# Side-chain requirements of a nanobody against a Desulfobacterales cofactor biosynthesis protein

A protein surface that mixes charged, polar and nonpolar groups poses a problem of compensation: a binder must cover the hydrophobic parts while replacing the hydrogen bonds that buried polar groups once made with water. The surface considered here belonged to a dinitrogenase iron-molybdenum cofactor biosynthesis domain-containing protein from Desulfobacterales, and the binder was a nanobody of 113 residues.

Target sequence: MIRIAIPVFHKRVSPVLDNCTRLLIIDFDQDSEISRQEISLVKFSLVERFNLIKKMNVNVIICCAISEVMDYMIHGTDIQLICGIVGDVNQVLAAHLSNQLDDASFNMPG

Starting nanobody: DVQLQASGGGSVQAGGSLRLSCVASQNLDDFYLMGWYRQVPGSQRERVALISEVRTNYAGSVEGRFTISRDNAKNSIYLQMNNLKPEDSAVYYCRARGEGSYWGQGTQVTVSS

Computed backbone of the complex, before any changes:
Amino acid sequence: MIRIAIPVFHKRVSPVLDNCTRLLIIDFDQDSEISRQEISLVKFSLVERFNLIKKMNVNVIICCAISEVMDYMIHGTDIQLICGIVGDVNQVLAAHLSNQLDDASFNMPG
Amino acid sequence: DVQLQASGGGSVQAGGSLRLSCVASQNLDDFYLMGWYRQVPGSQRERVALISEVRTNYAGSVEGRFTISRDNAKNSIYLQMNNLKPEDSAVYYCRARGEGSYWGQGTQVTVSS
Repeated sequence: MIRIAIPVFHKRVSPVLDNCTRLLIIDFDQDSEISRQEISLVKFSLVERFNLIKKMNVNVIICCAISEVMDYMIHGTDIQLICGIVGDVNQVLAAHLSNQLDDASFNMPG
Repeated sequence: DVQLQASGGGSVQAGGSLRLSCVASQNLDDFYLMGWYRQVPGSQRERVALISEVRTNYAGSVEGRFTISRDNAKNSIYLQMNNLKPEDSAVYYCRARGEGSYWGQGTQVTVSS
């Protein structure tokens, strides 16, 4: 089982993980989605967000931007971090599953 | 209880064409990724082509020869297979992914030299 976390705003990847209000958690068995849930991060500090991500045994984070501090903390773990990603969450998931997430349409300019 | 009905397989000579169809029992908007896989006896199923609302993806061995498409009004995806080769011979399966993953029954494609 692989657990993916995506900061979200409505149906899109949220701009910054550090202050996003909702975190989408998706579980895959091999390449099949078996569950998804959203968690409210309102009132979570930066450290509390990191501790939650670790406590939930997240394997992959797909996000747009993160702060240097959050980036540093995540790199101290075995969590795979995929940054610079923009777009509709389901289109991002489809691209991830088809190995097309490196396409320019899903990446932040610059 | 999603059902996928695949059809359009058959026998052709090398260089020929076939068009596969896959009809879903429900609206394609319920799935964020659909596609075609193929299997030769004794091997695992391999990806042939994938389609989402905005993108397609092809295995290198079929790129330029095969075209995947979808028709939301008919709840269907298609695989147009041109310039067929003997190595394309396999059972072809369609697949739909959303909350859950669903497979159609196979349709046999046989390409003779």

Every structure and binding effect described here was computed rather than measured. Each design was compared with its parent, the best design up to that point. Numbering is sequential along each chain and follows no antibody scheme.

## L33G and T56S

The predicted affinity of the L33G/T56S variant came out behind that of the starting nanobody. These substitutions removed a hydrophobic side chain from CDR1 and a methyl group from CDR2. Neither molecule could be placed reliably on the target, so no contact explained the decline.

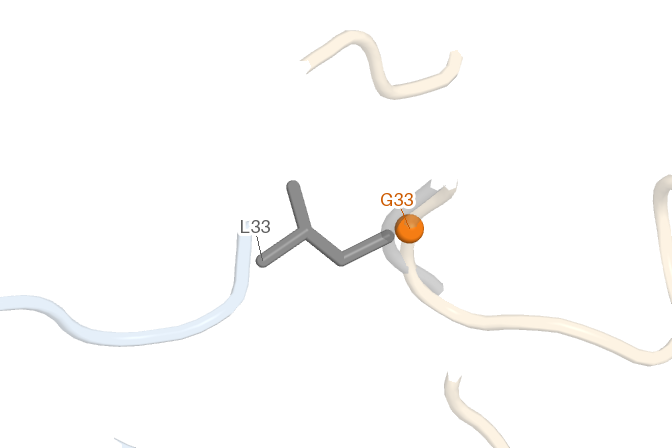
L33G, with the old binder laid onto the new pose, the old side chain gray and the new orange; target residues, blue in close-ups, are too distant to appear. The close-ups each come from a single predicted structure, whose polar contacts are dashed; some don't hold up in repeat predictions, and the text doesn't count them.

## E99N

In the E99N variant, the binder's modelled hold on the target was weaker. CDR3 lost a negative charge, and the binding geometry remained uncertain.

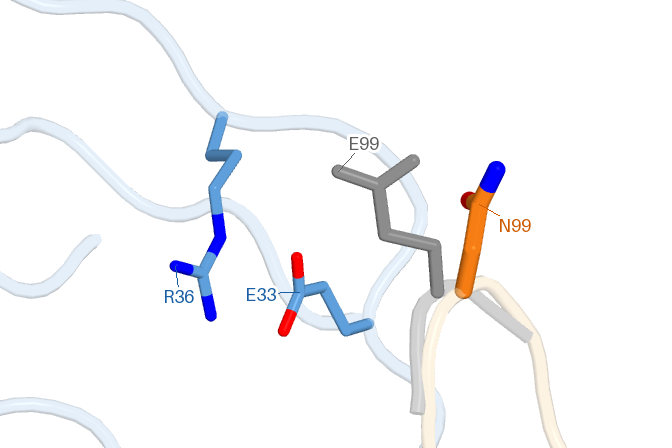
E99N beside target E33 and R36.

## R95H

With R95H, the binder was predicted to hold the target less firmly. A compact imidazole replaced a long, cationic side chain in CDR3, but there was no dependable structure to interpret.

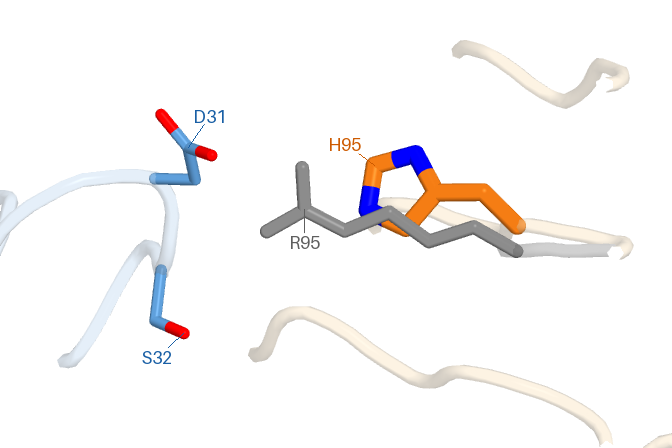
R95H with target D31 and S32.

## T56K

When T56K was made, computed binding went down. Putting a flexible cation into CDR2 left the binder's orientation unresolved.

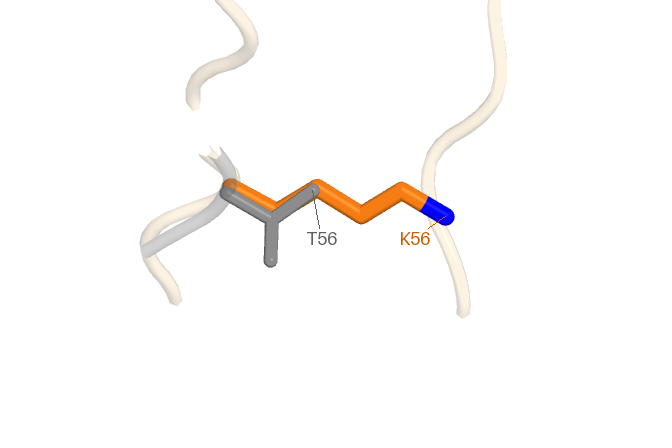
T56K, with no target residue near enough to be drawn.

## L33M and S101N

Set against the parent, the L33M/S101N variant fell behind in predicted affinity. The effects of a more flexible CDR1 side chain and a larger polar one in CDR3 could not be separated, nor could contacts be assigned.

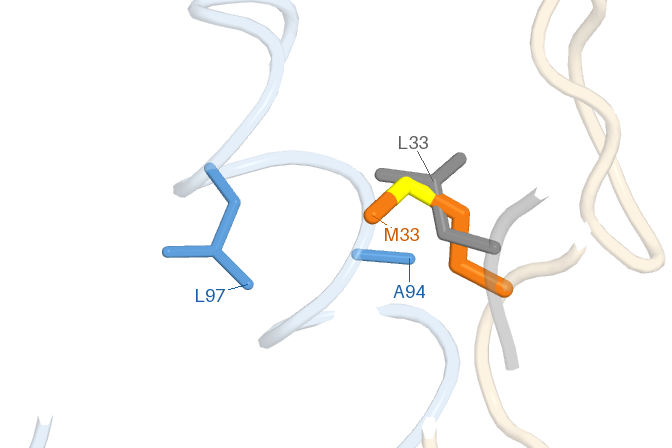
L33M beside target A94 and L97.

## S101H

In the S101H variant, the expected hold on the target was weaker. Exchanging a CDR3 hydroxyl for a ring produced no well-defined complex, and the starting nanobody remained the parent.

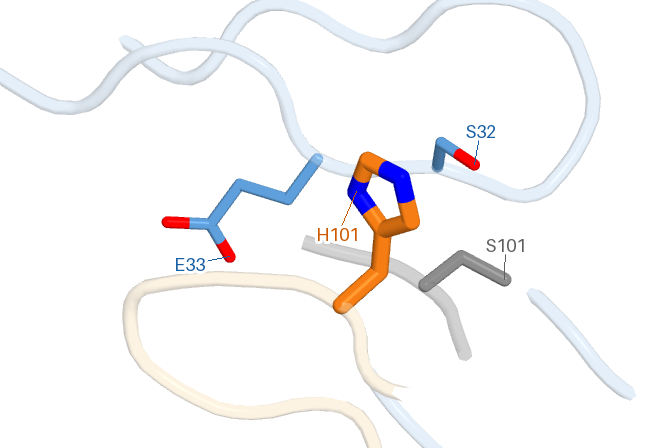
S101H with target S32 and E33.

## R97N and E99N

With R97N and E99N together, the binder was predicted to hold the target more firmly, and a credible binding mode emerged. In CDR3, N97 hydrogen-bonded to the backbone of target D31, whereas N99 only grazed target E33 and R36. A short amide is well suited to pairing with exposed backbone. Since E99N alone had been unfavorable, the gain probably required R97N, either by itself or in combination. Both substitutions were carried forward.

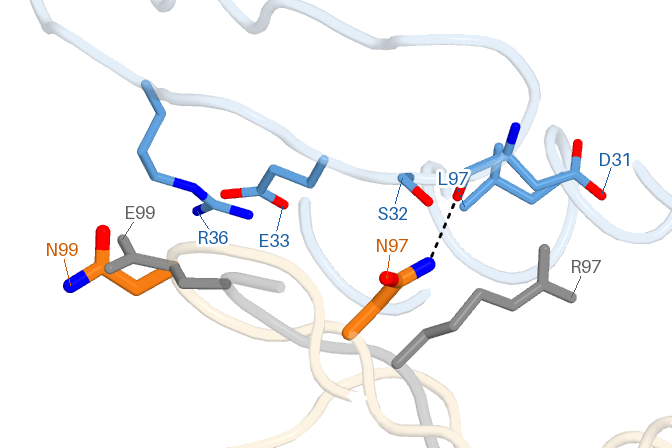
R97N and E99N among target D31, S32, E33, R36 and L97.

## S101K

When S101K was introduced, predicted binding dropped sharply. The parent's serine had rested against the target strand at S32 and E33, sharing a main-chain hydrogen bond with E33. The variant had no reliable placement, suggesting that so close an approach left little room for lysine.

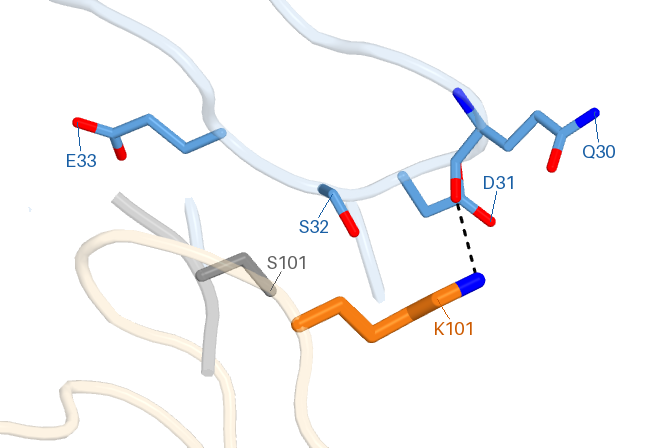
S101K with target Q30, D31, S32 and E33.

## S52L

The computed affinity of the S52L variant came out far behind the parent's. S52 in CDR2 had only brushed target A94, yet with leucine the binding mode became uncertain. The light contact may have marked a gap too narrow for a branched side chain.

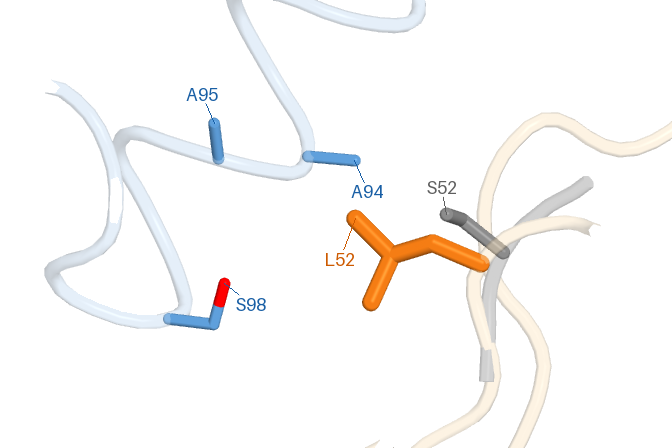
S52L beside target A94, A95 and S98.

## Y32W and S101V

In the Y32W/S101V variant, the modelled hold was much weaker. Binder Y32 had bridged strand and helix, hydrogen-bonding to target E33 and lying against E33, N90, L93, A94 and L97. Tryptophan lacked its hydroxyl, while valine added branching where binder S101 had met the strand. Either could have cost the complex its defined geometry.

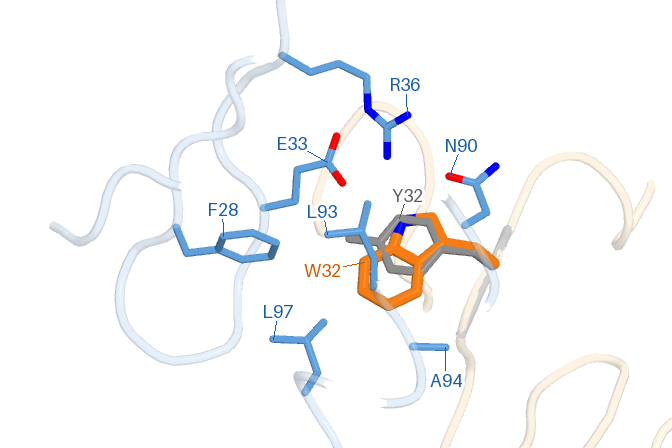
Y32W, with the variant laid onto the earlier design's pose, among target F28, E33, R36, N90, L93, A94 and L97.

## R55H

With R55H, the binder held the target more firmly in the prediction. The CDR2 arginine had formed a salt bridge with target D103, hydrogen-bonded to S105 and leaned on F106. Histidine instead hydrogen-bonded to target D103 and nestled against Q100, D103 and F106, while binder E53 gained a hydrogen bond to target Q91. This arrangement apparently outweighed the lost ion pair, and the design became the parent.

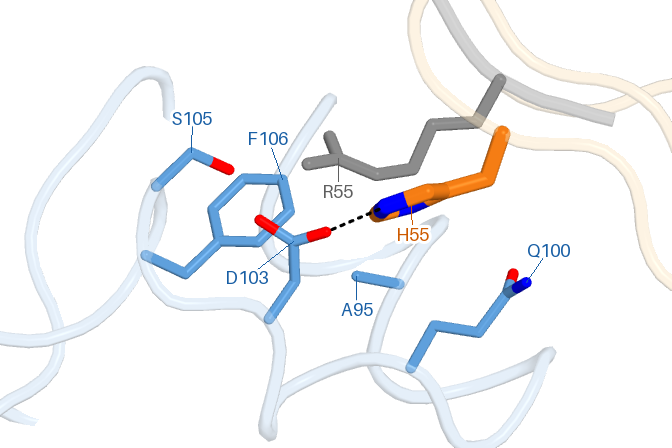
R55H with target A95, Q100, D103, S105 and F106.

## G100S

Making G100S lowered predicted binding. The backbone of this CDR3 glycine had hydrogen-bonded to target E33, which serine scarcely reached. Glycine may have permitted a loop conformation that a side chain disfavored.

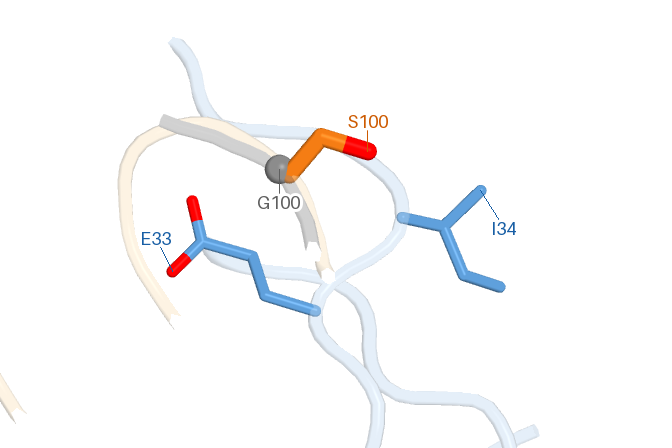
G100S beside target E33 and I34.

## G100Y

The predicted affinity of the G100Y variant fell far behind the parent's. Glycine's backbone bond to target E33 again gave way to a marginal contact, and binder Y32 lost its packing against that glutamate. A new hydrogen bond from binder S101 to the E33 backbone evidently did not compensate.

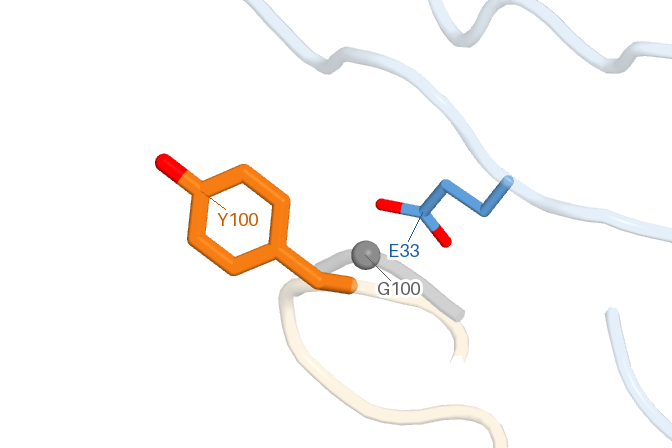
G100Y with target E33.

## R95H alongside R55H, R97N and E99N

In the R95H variant of the current parent, the computed hold was much stronger. Arginine had packed against target D31 and S32, hydrogen-bonding to the D31 backbone and to S32. Histidine kept only the S32 interactions, but the framework gained contacts: binder Y37 packed against target D31, and binder R47 formed a salt bridge with it and a hydrogen bond to the backbone of target L97.

The shorter side chain plausibly cleared the framework's access to the aspartate. The same substitution had been unfavorable in the starting nanobody, so its benefit seemed to depend on those acquired since. This design became the parent.

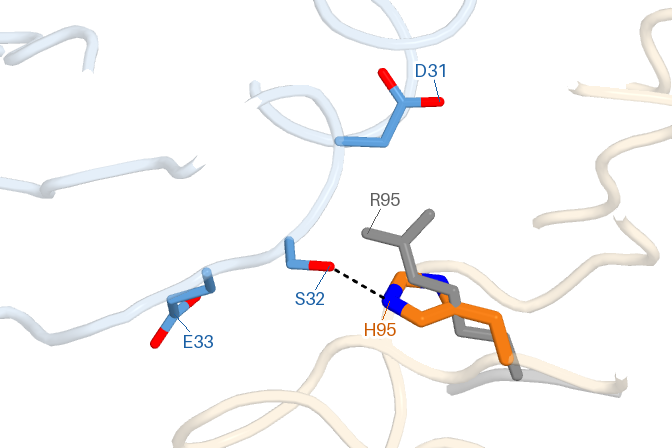
R95H with target D31, S32 and E33.

## L33F and N99L

With L33F and N99L, the binder was expected to hold the target far less firmly. Binder L33 had covered target A94 and L97, whereas N99 had hardly met target E33. The variant could not be positioned with confidence. Crowding of the helix by phenylalanine was a plausible cause, although neither substitution was isolated.

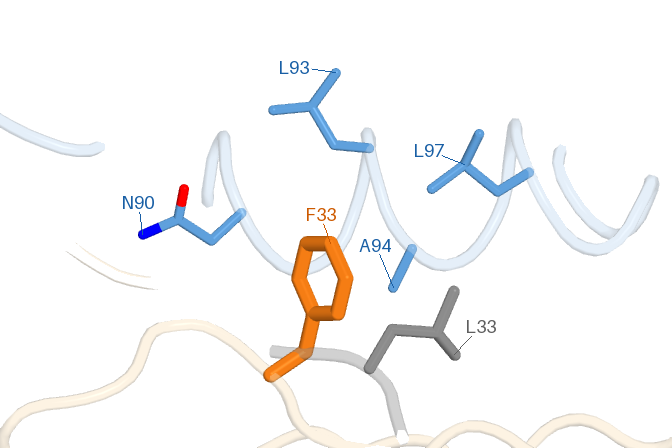
L33F beside target N90, L93, A94 and L97.

## N57I

When N57I was made, predicted binding stayed about level. The CDR2 asparagine had contacted target S98 and hydrogen-bonded to its backbone; isoleucine lay against target Q100 instead. Binder S101 gained packing on target E33, while binder Y32 and V54 lost theirs on target E33 and F106, and binder T56 lost its backbone bond to target Q100. The contacts did not explain why these losses cost so little. The parent was retained.

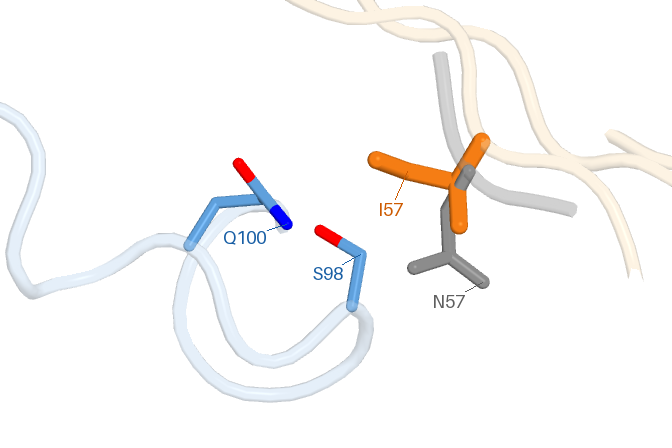
N57I with target S98 and Q100.

## Y32H and L33I

The modelled affinity of the Y32H/L33I variant came out far behind the parent's. Histidine contacted target R36 and N90, giving up tyrosine's interactions with E33, L93 and A94. Isoleucine kept target A94 but lost L97. Binder V54 and H95 also lost packing and G100 its backbone bond, although S101 gained a hydrogen bond to target S32. Poorer coverage of the helix appeared to loosen the wider interface.

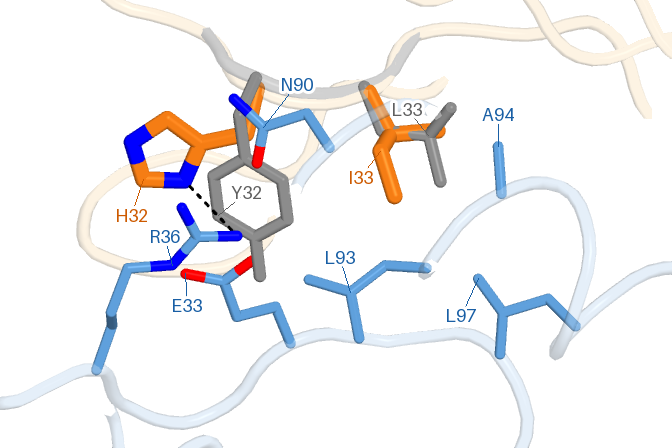
Y32H and L33I, with the old binder laid onto the new pose, among target E33, R36, N90, L93, A94 and L97.

## Y32V and G100S

In the Y32V/G100S variant, the predicted hold was much weaker, and no trustworthy complex remained. Both original residues had hydrogen-bonded to target E33. G100S had already been unfavorable alone, and valine was probably too short to span strand and helix.

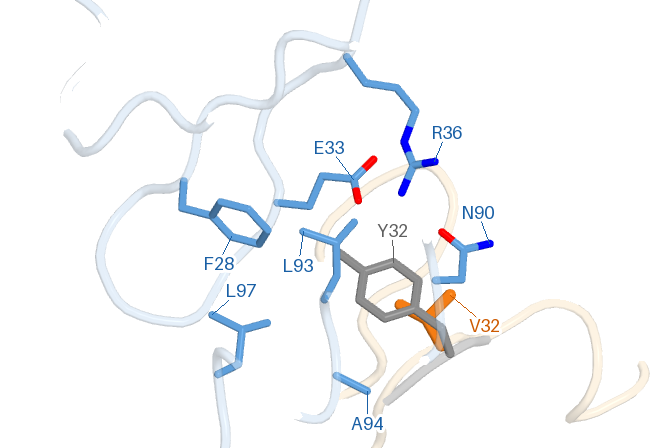
Y32V, with the variant laid onto the earlier design's pose, among target F28, E33, R36, N90, L93, A94 and L97.

## N57S

With N57S, the binder was predicted to hold the target about as firmly as before. Serine lost asparagine's bond to the backbone of target S98 and only skimmed S98 and Q100, while binder V54 lost its packing against target F106. As with N57I, these contacts seemed dispensable, and the parent was kept.

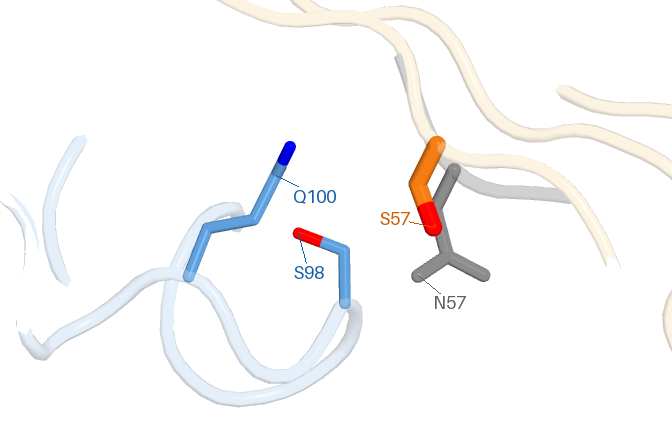
N57S beside target S98 and Q100.

## The design carrying R55H, R95H, R97N and E99N

The best design combined R55H, R95H, R97N and E99N. Its predicted binding far exceeded that of the starting nanobody, and its interface was modelled with confidence.

Final sequence: DVQLQASGGGSVQAGGSLRLSCVASQNLDDFYLMGWYRQVPGSQRERVALISEVHTNYAGSVEGRFTISRDNAKNSIYLQMNNLKPEDSAVYYCHANGNGSYWGQGTQVTVSS

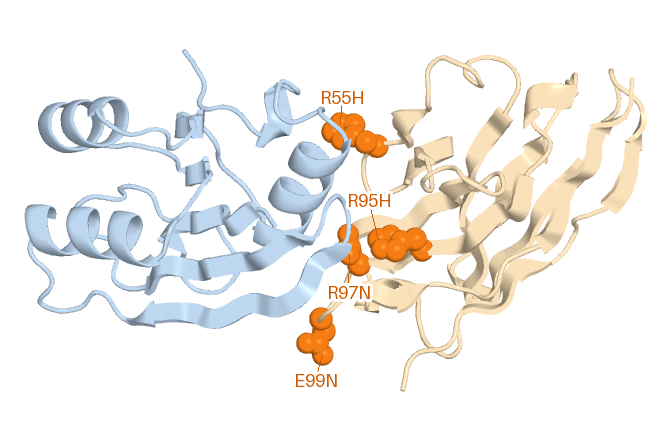
The whole final complex, with the target pale blue, the binder pale orange and side chains that differ from the start as orange spheres.

Along the target's D31, S32 and E33, the predictions favored compact CDR3 residues able to form hydrogen bonds: N97, G100 through its backbone, S101 and, once the other substitutions were present, H95. Framework Y37 and R47 completed the contacts to target D31. Against the helix bearing target A94 and L97, the favored residues were binder Y32, offering both a ring and a hydroxyl, and the aliphatic L33. Near target D103 and F106, histidine was preferred to arginine at binder position 55.

Binder position 57 tolerated both a small polar and a hydrophobic replacement. The predictions argued against added bulk at binder positions 52 and 101, against replacing G100 and, on the evidence of paired substitutions only, against altering Y32 or L33.